# An antibody Fv against UPF0235 protein WQQ_16460

The starting design was an antibody Fv modelled against the bacterial UPF0235 protein WQQ_16460. All structures and binding outcomes here were computed, and none was measured in an assay.

Target: MSATRLRLRVSPKASSNRLVGWHGEALKLRVTAAPERGKANDAVIGLLAEALDVPRQSITLVHGETAQDKIVEIAALDDGEIKRRITAWL

Starting design: VH: EVKLEESGGGLVQPGGSMKLSCATSGFNDNINRVDWVRQSPEKGLEWVAEIYNKENNYATYYAESVKGRFTISRDDSKRRVYLQMNTLRAEDTGIYYCTGFDRRKLAYAYWGQGTLVTVSA VL: DVVMTQTPLSLPVSLGNQASISCRSSQSLSKKIFGKVLHWYLQKPGQSPKLLIYKASNRASGVPDRFSGSGSGTDFTLKISRVEAEDLGVYFCSQSAYVPPTFGSGTKLEIK

Backbone model:
Amino acid sequence: MSATRLRLRVSPKASSNRLVGWHGEALKLRVTAAPERGKANDAVIGLLAEALDVPRQSITLVHGETAQDKIVEIAALDDGEIKRRITAWL
Amino acid sequence: EVKLEESGGGLVQPGGSMKLSCATSGFNDNINRVDWVRQSPEKGLEWVAEIYNKENNYATYYAESVKGRFTISRDDSKRRVYLQMNTLRAEDTGIYYCTGFDRRKLAYAYWGQGTLVTVSA
Amino acid sequence: DVVMTQTPLSLPVSLGNQASISCRSSQSLSKKIFGKVLHWYLQKPGQSPKLLIYKASNRASGVPDRFSGSGSGTDFTLKISRVEAEDLGVYFCSQSAYVPPTFGSGTKLEIK
Repeated sequence: MSATRLRLRVSPKASSNRLVGWHGEALKLRVTAAPERGKANDAVIGLLAEALDVPRQSITLVHGETAQDKIVEIAALDDGEIKRRITAWL
Repeated sequence: EVKLEESGGGLVQPGGSMKLSCATSGFNDNINRVDWVRQSPEKGLEWVAEIYNKENNYATYYAESVKGRFTISRDDSKRRVYLQMNTLRAEDTGIYYCTGFDRRKLAYAYWGQGTLVTVSA
Repeated sequence: DVVMTQTPLSLPVSLGNQASISCRSSQSLSKKIFGKVLHWYLQKPGQSPKLLIYKASNRASGVPDRFSGSGSGTDFTLKISRVEAEDLGVYFCSQSAYVPPTFGSGTKLEIK
């Protein structure tokens, strides 16, 4: 089973952790964590793991460690399943 | 006032087809999709299919037991949701409810009255 | 699919007495971010189901305060503090934390 890449647009220092919606192929989301020292990245991975019902270690940040535009890889789910599971929370 | 009203049920032979309709009105911004849920004595309440709103590109999903046989669709200009049921089986017998899913409650906040589908030889 | 197990299946009760209905799920419905994604529906005789309690403990609009929900993880409870005749019917728990959404088999509340 290959990993699937998902593009993200992340807003840090928000009032809550939440999924915002799709903008094209990118998922917009917000986290309360500050952007420094990987805190926002940890919050993003936590939010995705819960929404997708996968272990945190199934999700790897592959681009944009310090940027608002990020790419993660998600093991064991294809693109259609990711979209279905995410959309169910929107 | 949110309202859902199902129609189109009836008696059909195994292998036959039937199309259900759901008239919708009064939807608020929290209702992000319409689901068909059916009820039978043998299986109780069972989710069948769902169709999301325009903002979610009208995405559709189906229970495994109906994939390839049922098609959910909607026409926002007519405020209707449809369930096309092909290759019907005895186990598809039940009362079919049209429901409005509230995305903030994460629950089926609104239910129609149901329409009975009987699949029998 | 997540299995929802209700007990009891039939609950005879005297008017004015308390009723308690249990729902257990095969996976945790307590989500850190999304909350407790467990709901209760009431189907009165001859009617469609109606939302009673959402997210474990929140009463839907118009639901009397004698109805309360509680629980976490895989164990949830619905209580009716003083059963009235209008409360008769079948109570279903349901989860929407996992696809597909699933329902319990129901608990029939009836007057003894």

Numbering is sequential along each chain, and residues without a VH or VL label belong to the target. VL CDR-L1 lay against helical Leu47, Glu50, Ala51 and Trp89, while CDR-L3 reached Asp53 and Arg84. VH Tyr52 and Asn56 rested on Thr87, VH Tyr61 on Arg84, VH Leu106 on Trp89 and VH Arg103 on Leu90. The start served as the current lead until a variant outranked it.

## CDR-L1 and the target's C-terminal end

Step 1 made VL Lys31→Tyr and VL Phe34→Arg. The lysine had lain against Glu50, and the phenylalanine against Glu50, Ala51 and Trp89, with a backbone hydrogen bond to Glu50. Introduced into the current lead, the pair produced a large loss in predicted binding. No reliable pose emerged. Removing a positive charge near Glu50 or putting one against a nonpolar patch could each be responsible.

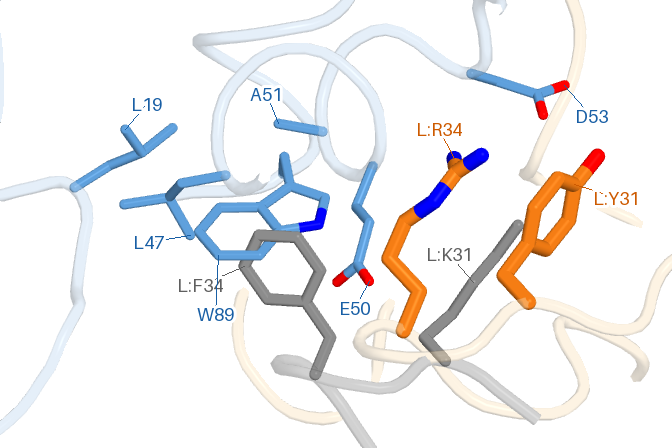
VL Phe34→Arg and Lys31→Tyr near Leu47, Glu50, Ala51 and Trp89, with old side chains gray, new ones orange and target residues blue. Only one of the repeated predictions is pictured each time, with dashes for its possible hydrogen bonds; only those that persist from model to model count as bonds in the text.

Step 2 combined VH Asn56→Asp, at a Thr87 contact, with VL Ser96→Arg, where serine had grazed Trp89. This variant's predicted binding was weaker than the current lead's. VH Asp56 only brushed Trp22 and Leu90. VL Arg96 hydrogen-bonded to the Ala88 backbone, and VH Arg33 to the backbones of Ala88 and Leu90. These bonds apparently did not make up for the lost Thr87 packing.

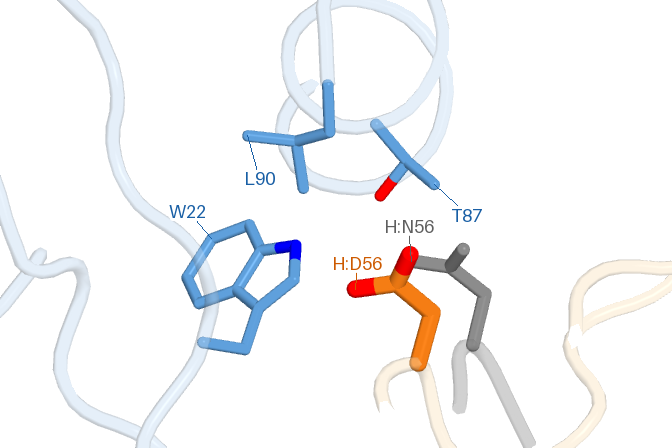
VH Asn56→Asp with Trp22, Thr87 and Leu90.

Step 3 paired VH Tyr108→Phe, which had no stable target contact, with VL Ile33→Val, which had packed against Leu47 and Glu50 and bonded to Glu50 through its backbone. The computed verdict was a gain, and both mutations were carried forward. Valine kept those contacts and added Asn17, although VL Phe34 lost its backbone bond. VH Phe108 still made no lasting contact, so a better fit at VL 33 seemed the likelier cause.

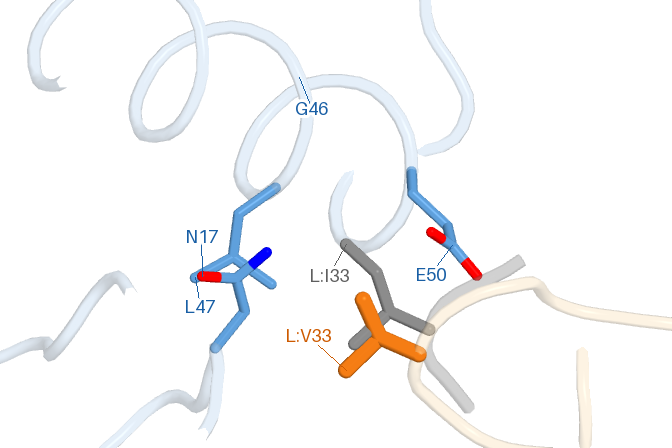
VL Ile33→Val among Asn17, Gly46, Leu47 and Glu50.

Step 4 made VH Arg33→His, VH Tyr52→Ile and VL Lys31→Ser, whose old side chains had respectively skimmed Ala88, covered Thr87 and lain along Glu50. Predicted binding after these mutations was greatly reduced, and the complex could not be placed with confidence. Serine lacks lysine's reach and charge, a plausible cost beside glutamate, but the VH changes may have contributed.

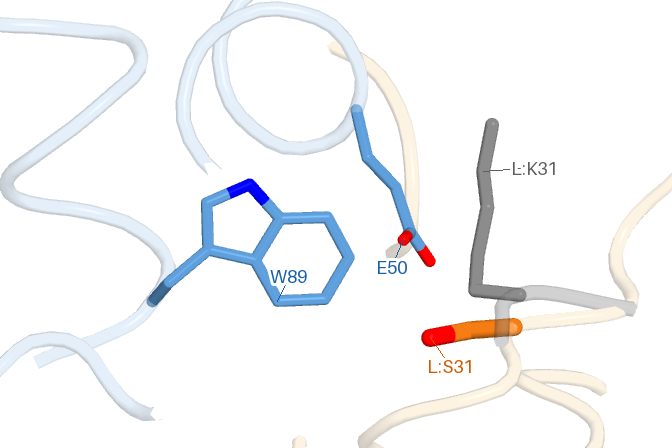
VL Lys31→Ser beside Glu50 and Trp89, overlaid on the earlier design's pose.

Step 5 examined VH Arg104→Asp, at a position without persistent contact, and VL Val37→Leu, which had rested on Trp89. Predicted binding was sharply diminished. Leucine still met Trp89, aspartate grazed Arg18 and VL Phe34 regained its backbone bond to Glu50, but VH Asn56 left Thr87. Since the Trp89 contact survived, the charge reversal in CDR-H3 was the stronger suspect.

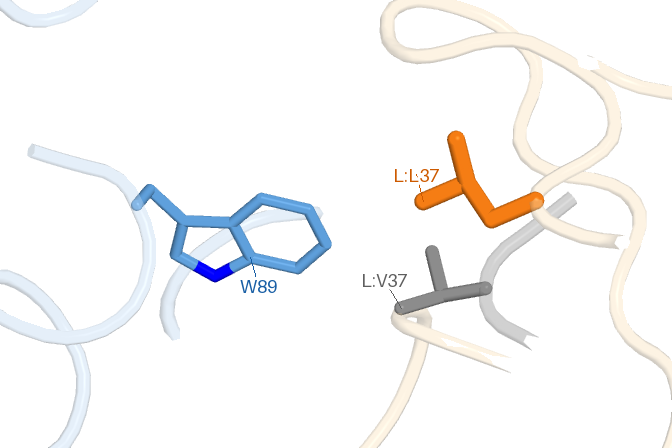
VL Val37→Leu beside Trp89.

Step 6 brought together VH Arg33→Met, VL Lys32→Tyr and VL Val99→Tyr. The old residues had, in that order, brushed Ala88, made a backbone bond to Glu50 and packed against Arg84. Against the current lead, the variant was predicted to be far weaker and had no dependable pose. Two positive charges had gone and two bulky rings had arrived, and their effects could not be separated.

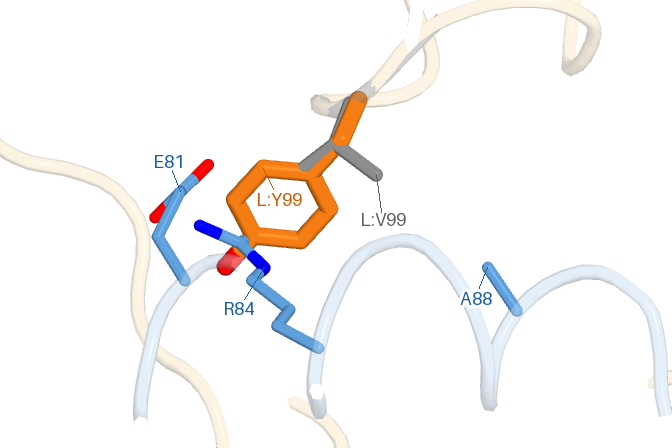
VL Val99→Tyr near Glu81, Arg84 and Ala88, overlaid on the earlier design's pose.

Step 7 made VH Asn32→Val, at the edge of Leu90, and VL Lys31→Glu, at the Glu50 contact. Together they produced a large loss in modelled binding, leaving the pose uncertain. A carboxylate placed near Glu50 and Asp53 would be expected to repel them, though the valine was not tested alone.

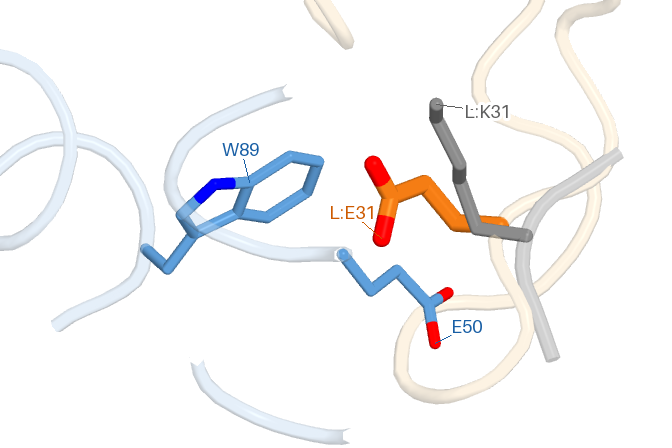
VL Lys31→Glu beside Glu50 and Trp89, overlaid on the earlier design's pose.

Step 8 made VL Val33→Tyr and VL Phe34→Asp. Valine had touched Asn17, Leu47 and Glu50, and phenylalanine had spanned Leu19, Glu50, Ala51 and Trp89. This variant's predicted binding was much weaker, with no convincing placement. Aspartate probably suited neither the hydrophobic patch nor the nearby glutamate, and tyrosine may have crowded the helix.

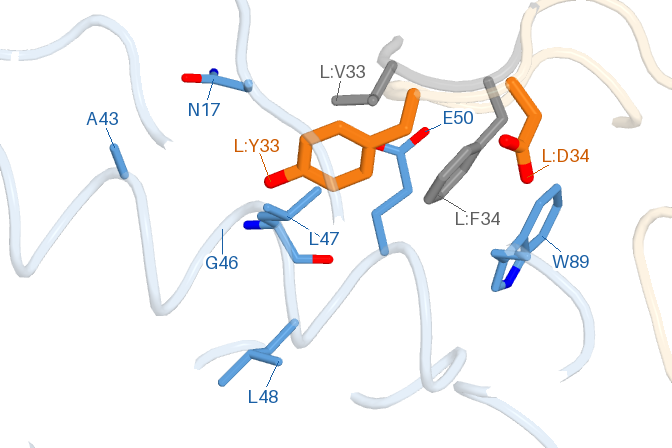
VL Phe34→Asp and Val33→Tyr near Asn17, Leu47, Glu50 and Trp89, overlaid on the earlier design's pose.

## The VH contacts and the tip of CDR-L1

Step 9 paired VH Glu50→Phe, which had been marginally in touch with Arg84, with VH Leu106→Ile, which had packed on Trp89. The computed verdict was a heavy loss, without a trustworthy pose. Removing an acid near Arg84, or moving a side-chain branch closer to the backbone beside Trp89, might have spoiled the fit.

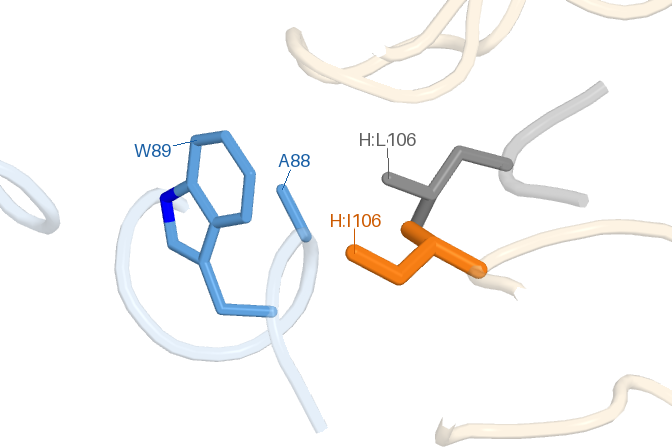
VH Leu106→Ile with Ala88 and Trp89.

Step 10 made VH Tyr52→Arg, over Thr87, and VL Val33→Phe, against Asn17, Leu47 and Glu50. Predicted binding afterwards was greatly reduced, and no pose was well supported. As in step 8, a six-membered ring at VL 33 may have fitted poorly, but the new charge over Thr87 was also a candidate.

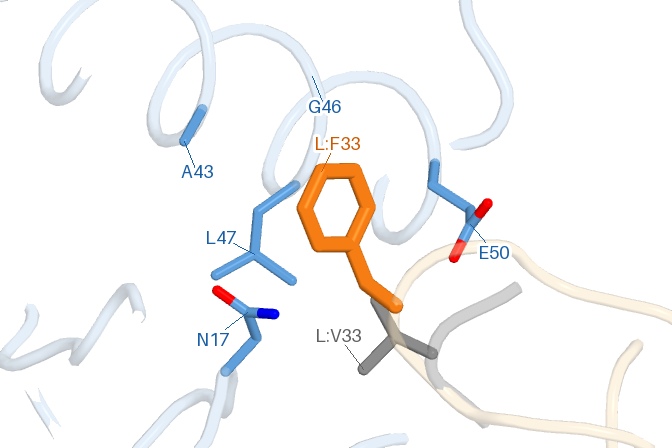
VL Val33→Phe among Asn17, Ala43, Gly46, Leu47 and Glu50.

## CDR-L3 near Asp53 and Arg84

Step 11 examined VL Tyr98→His and VL Val99→Leu, whose old side chains had packed against Asp53 and Arg84 respectively. Predicted binding was enhanced, and the pair joined the current lead. Histidine added a hydrogen bond to Asp53, and the longer leucine reached Arg85 as well as Arg84. VL Lys31 gained a salt bridge to Asp53 and a bond to the Glu50 backbone, while VL Val33 stopped packing on Glu50. Better polar pairing around Asp53 and wider packing along the arginines probably both helped.

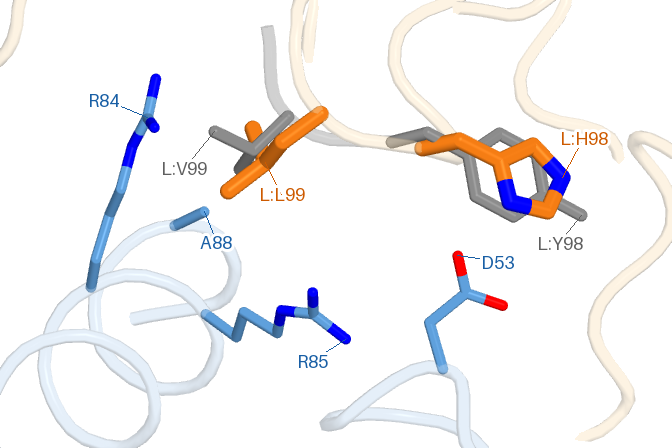
VL Val99→Leu and Tyr98→His with Asp53, Arg84, Arg85 and Ala88.

Step 12 made VH Asn32→Asp, on the fringe of Thr87 and Leu90, and VL Leu99→Arg, against Arg84 and Arg85. Compared with the current lead, the variant was predicted to be far weaker, and its pose was unresolved. An arginine facing two others would likely be repelled, and the aspartate may have added to the cost.

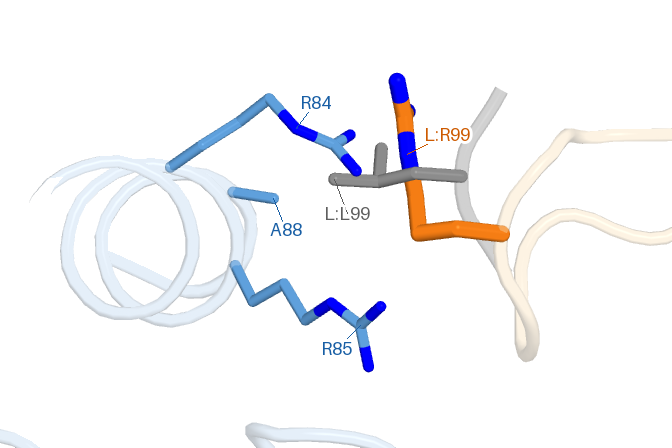
VL Leu99→Arg facing Arg84, Arg85 and Ala88.

## The light chain around Glu50 and Trp89

Step 13 made VL Lys31→Arg and VL Val33→Ile. Lysine had packed on Glu50 and Trp89, bonded to the Glu50 backbone and bridged to Asp53. Valine had met Asn17 and Leu47, with a backbone bond to Glu50. The pair produced a large loss in predicted binding. Arginine's salt bridge went to Glu50 instead of Asp53, and isoleucine packed on Leu47 and Glu50 without the Asn17 contact or backbone bond. VL Phe34 left Leu19, VL Val37 left Trp89 and VH Arg103 left Leu90, suggesting that the whole interface had shifted.

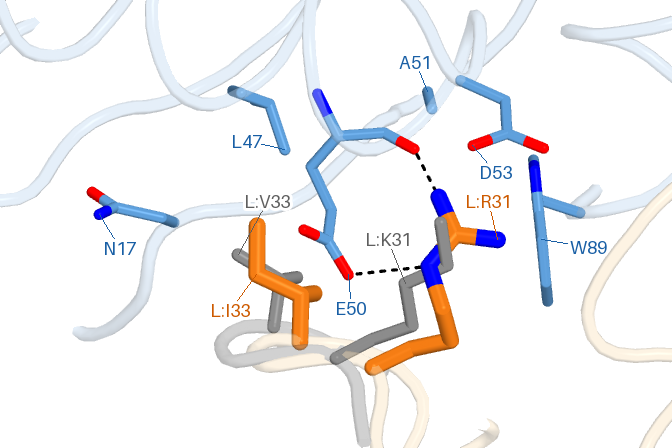
VL Lys31→Arg and Val33→Ile near Asn17, Leu47, Glu50, Asp53 and Trp89.

Step 14 combined VL Phe34→Gly, at the patch of Leu19, Glu50, Ala51 and Trp89, with VL Ser96→Thr and VL Ala97→Gly, both at the margin of Trp89. This variant's predicted binding was weaker than the current lead's. The new residues made only glancing contacts. VL Val33 took over packing on Leu19, Ala51 and Trp89, perhaps partly replacing the ring. However, VL Lys31 lost its hydrogen bond and salt bridge, and VH Asn56 lost Thr87.

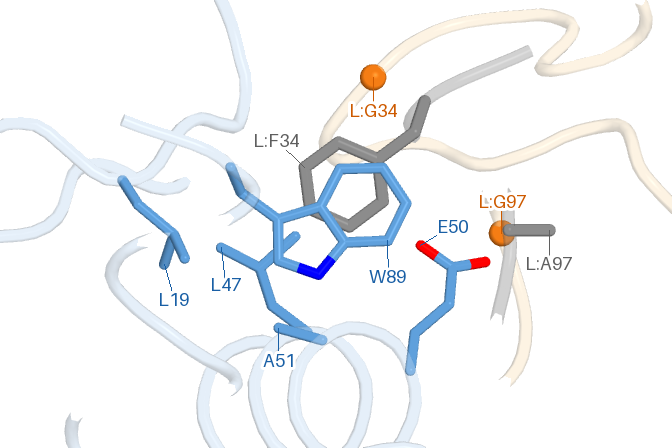
VL Phe34→Gly and Ala97→Gly near Leu19, Leu47, Glu50, Ala51 and Trp89.

Step 15 retried VL Lys31→Arg, at the Glu50, Asp53 and Trp89 contact, with VL Val33→His, beside Asn17 and Leu47. The computed verdict was roughly neutral, and the current lead stayed. Arginine kept the Asp53 bridge. Histidine preserved valine's contacts and added packing and a hydrogen bond with Glu50, though VL Phe34 lost Leu19. The variant differed from step 13 only at VL 33, so histidine evidently suited this setting better than isoleucine.

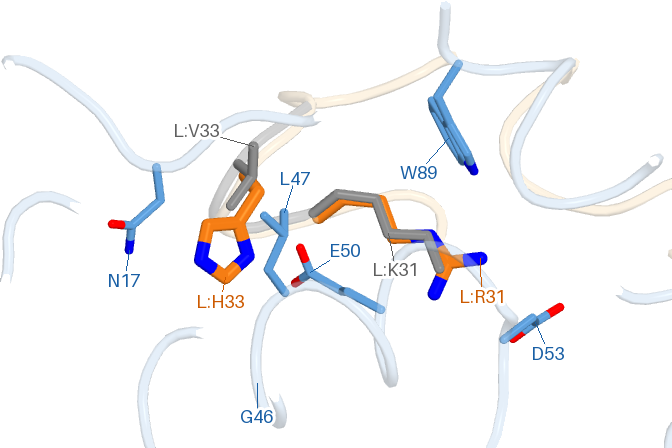
VL Val33→His and Lys31→Arg near Asn17, Leu47, Glu50, Asp53 and Trp89.

Step 16 made VH Tyr52→Met, over Thr87, VL Val33→Thr, against Asn17 and Leu47, and VL Ser96→Asn, at the rim of Trp89. Predicted binding was essentially unchanged, so none was kept. Methionine still covered Thr87, suggesting that a ring was not required, and asparagine remained peripheral. Threonine lost Asn17 but gained a hydrogen bond to Glu50, possibly an even trade.

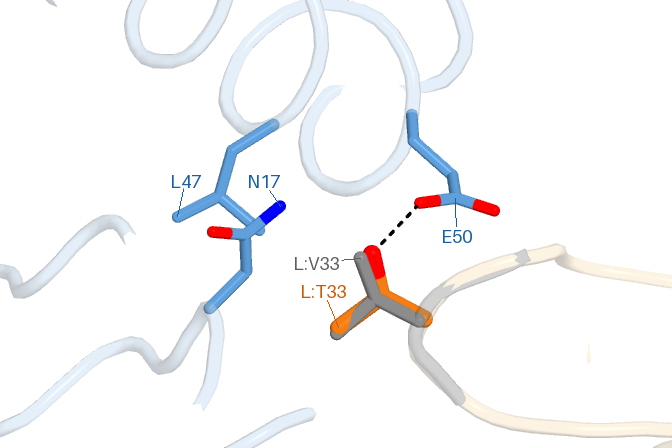
VL Val33→Thr with Asn17, Leu47 and Glu50.

## The heavy chain around Leu90

Step 17 examined VH Asn32→Tyr, which had skirted Thr87 and Leu90, and VH Arg103→Tyr, which had packed on Leu90. Predicted binding was severely diminished, with no credible pose. Two rings may have crowded the end of the target chain, or the positive charge at VH 103 may have been missed.

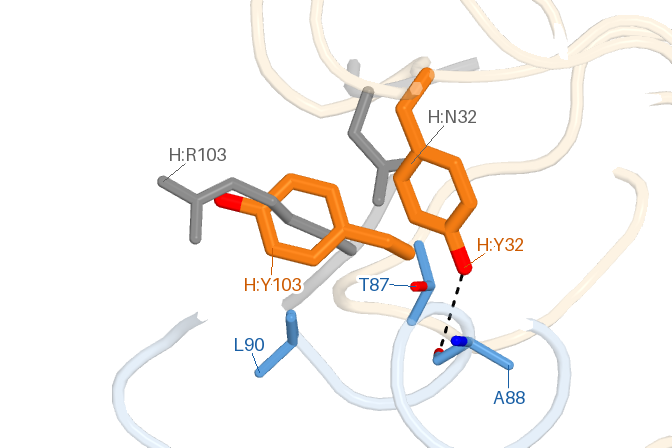
VH Asn32→Tyr and Arg103→Tyr around Thr87, Ala88 and Leu90.

Step 18 changed the same residues by Thr87 and Leu90, with VH Asn32→Ser and VH Arg103→Lys, and added VL Val37→Leu at Trp89. Against the current lead, the variant was predicted to be stronger, and all three were kept. Serine grazed Leu90, lysine packed on it and leucine stayed on Trp89. VL Val33 regained packing on Glu50 and VL Phe34 added Leu47, so CDR-L1 may have seated more closely, though no single mutation could be credited. Leucine's presence here further implicated VH Asp104 in step 5.

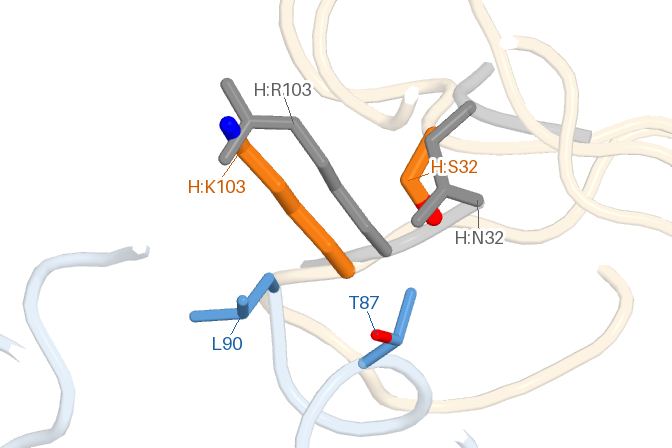
VH Arg103→Lys and Asn32→Ser with Thr87 and Leu90.

## The resulting complex

The step 18 design was the best overall, with a confidently modelled interface and predicted binding far better than the start's. It carried VH Asn32→Ser, Arg103→Lys and Tyr108→Phe, and VL Ile33→Val, Val37→Leu, Tyr98→His and Val99→Leu.

Final design: VH: EVKLEESGGGLVQPGGSMKLSCATSGFNDNISRVDWVRQSPEKGLEWVAEIYNKENNYATYYAESVKGRFTISRDDSKRRVYLQMNTLRAEDTGIYYCTGFDKRKLAFAYWGQGTLVTVSA VL: DVVMTQTPLSLPVSLGNQASISCRSSQSLSKKVFGKLLHWYLQKPGQSPKLLIYKASNRASGVPDRFSGSGSGTDFTLKISRVEAEDLGVYFCSQSAHLPPTFGSGTKLEIK

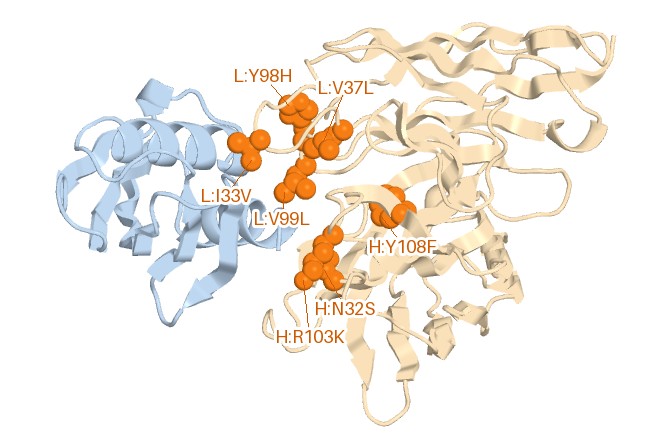
The final complex, with the target pale blue, the binder pale orange and side chains that differ from the start as orange spheres.

## What the target wants from a binder

At Glu50 and Asp53, the predictions favored a long positive side chain at VL 31, a hydrogen-bonding histidine at VL 98, and backbone bonds from VL 32 and 33. Valine suited VL 33, with histidine and threonine tolerated. The patch of Leu19, Leu47, Ala51 and Trp89 was best served by phenylalanine at VL 34, with leucines at VL 37 and VH 106 on the tryptophan.

Along the C-terminal end, the models favored leucine at VL 99 against Arg84 and Arg85, with VH Tyr61 also on Arg84. Thr87 took tyrosine or methionine at VH 52 and asparagine at VH 56. Beside Leu90, the best design had a small serine at VH 32 and a basic residue at VH 103.

The predictions argued against uncharged or acidic residues at VL 31, phenylalanine or tyrosine at VL 33, losing the VL 34 ring, arginine or tyrosine at VL 99, and aspartate at VH 32, 56 or 104. These mutations always came in combination, so each warning remains an inference.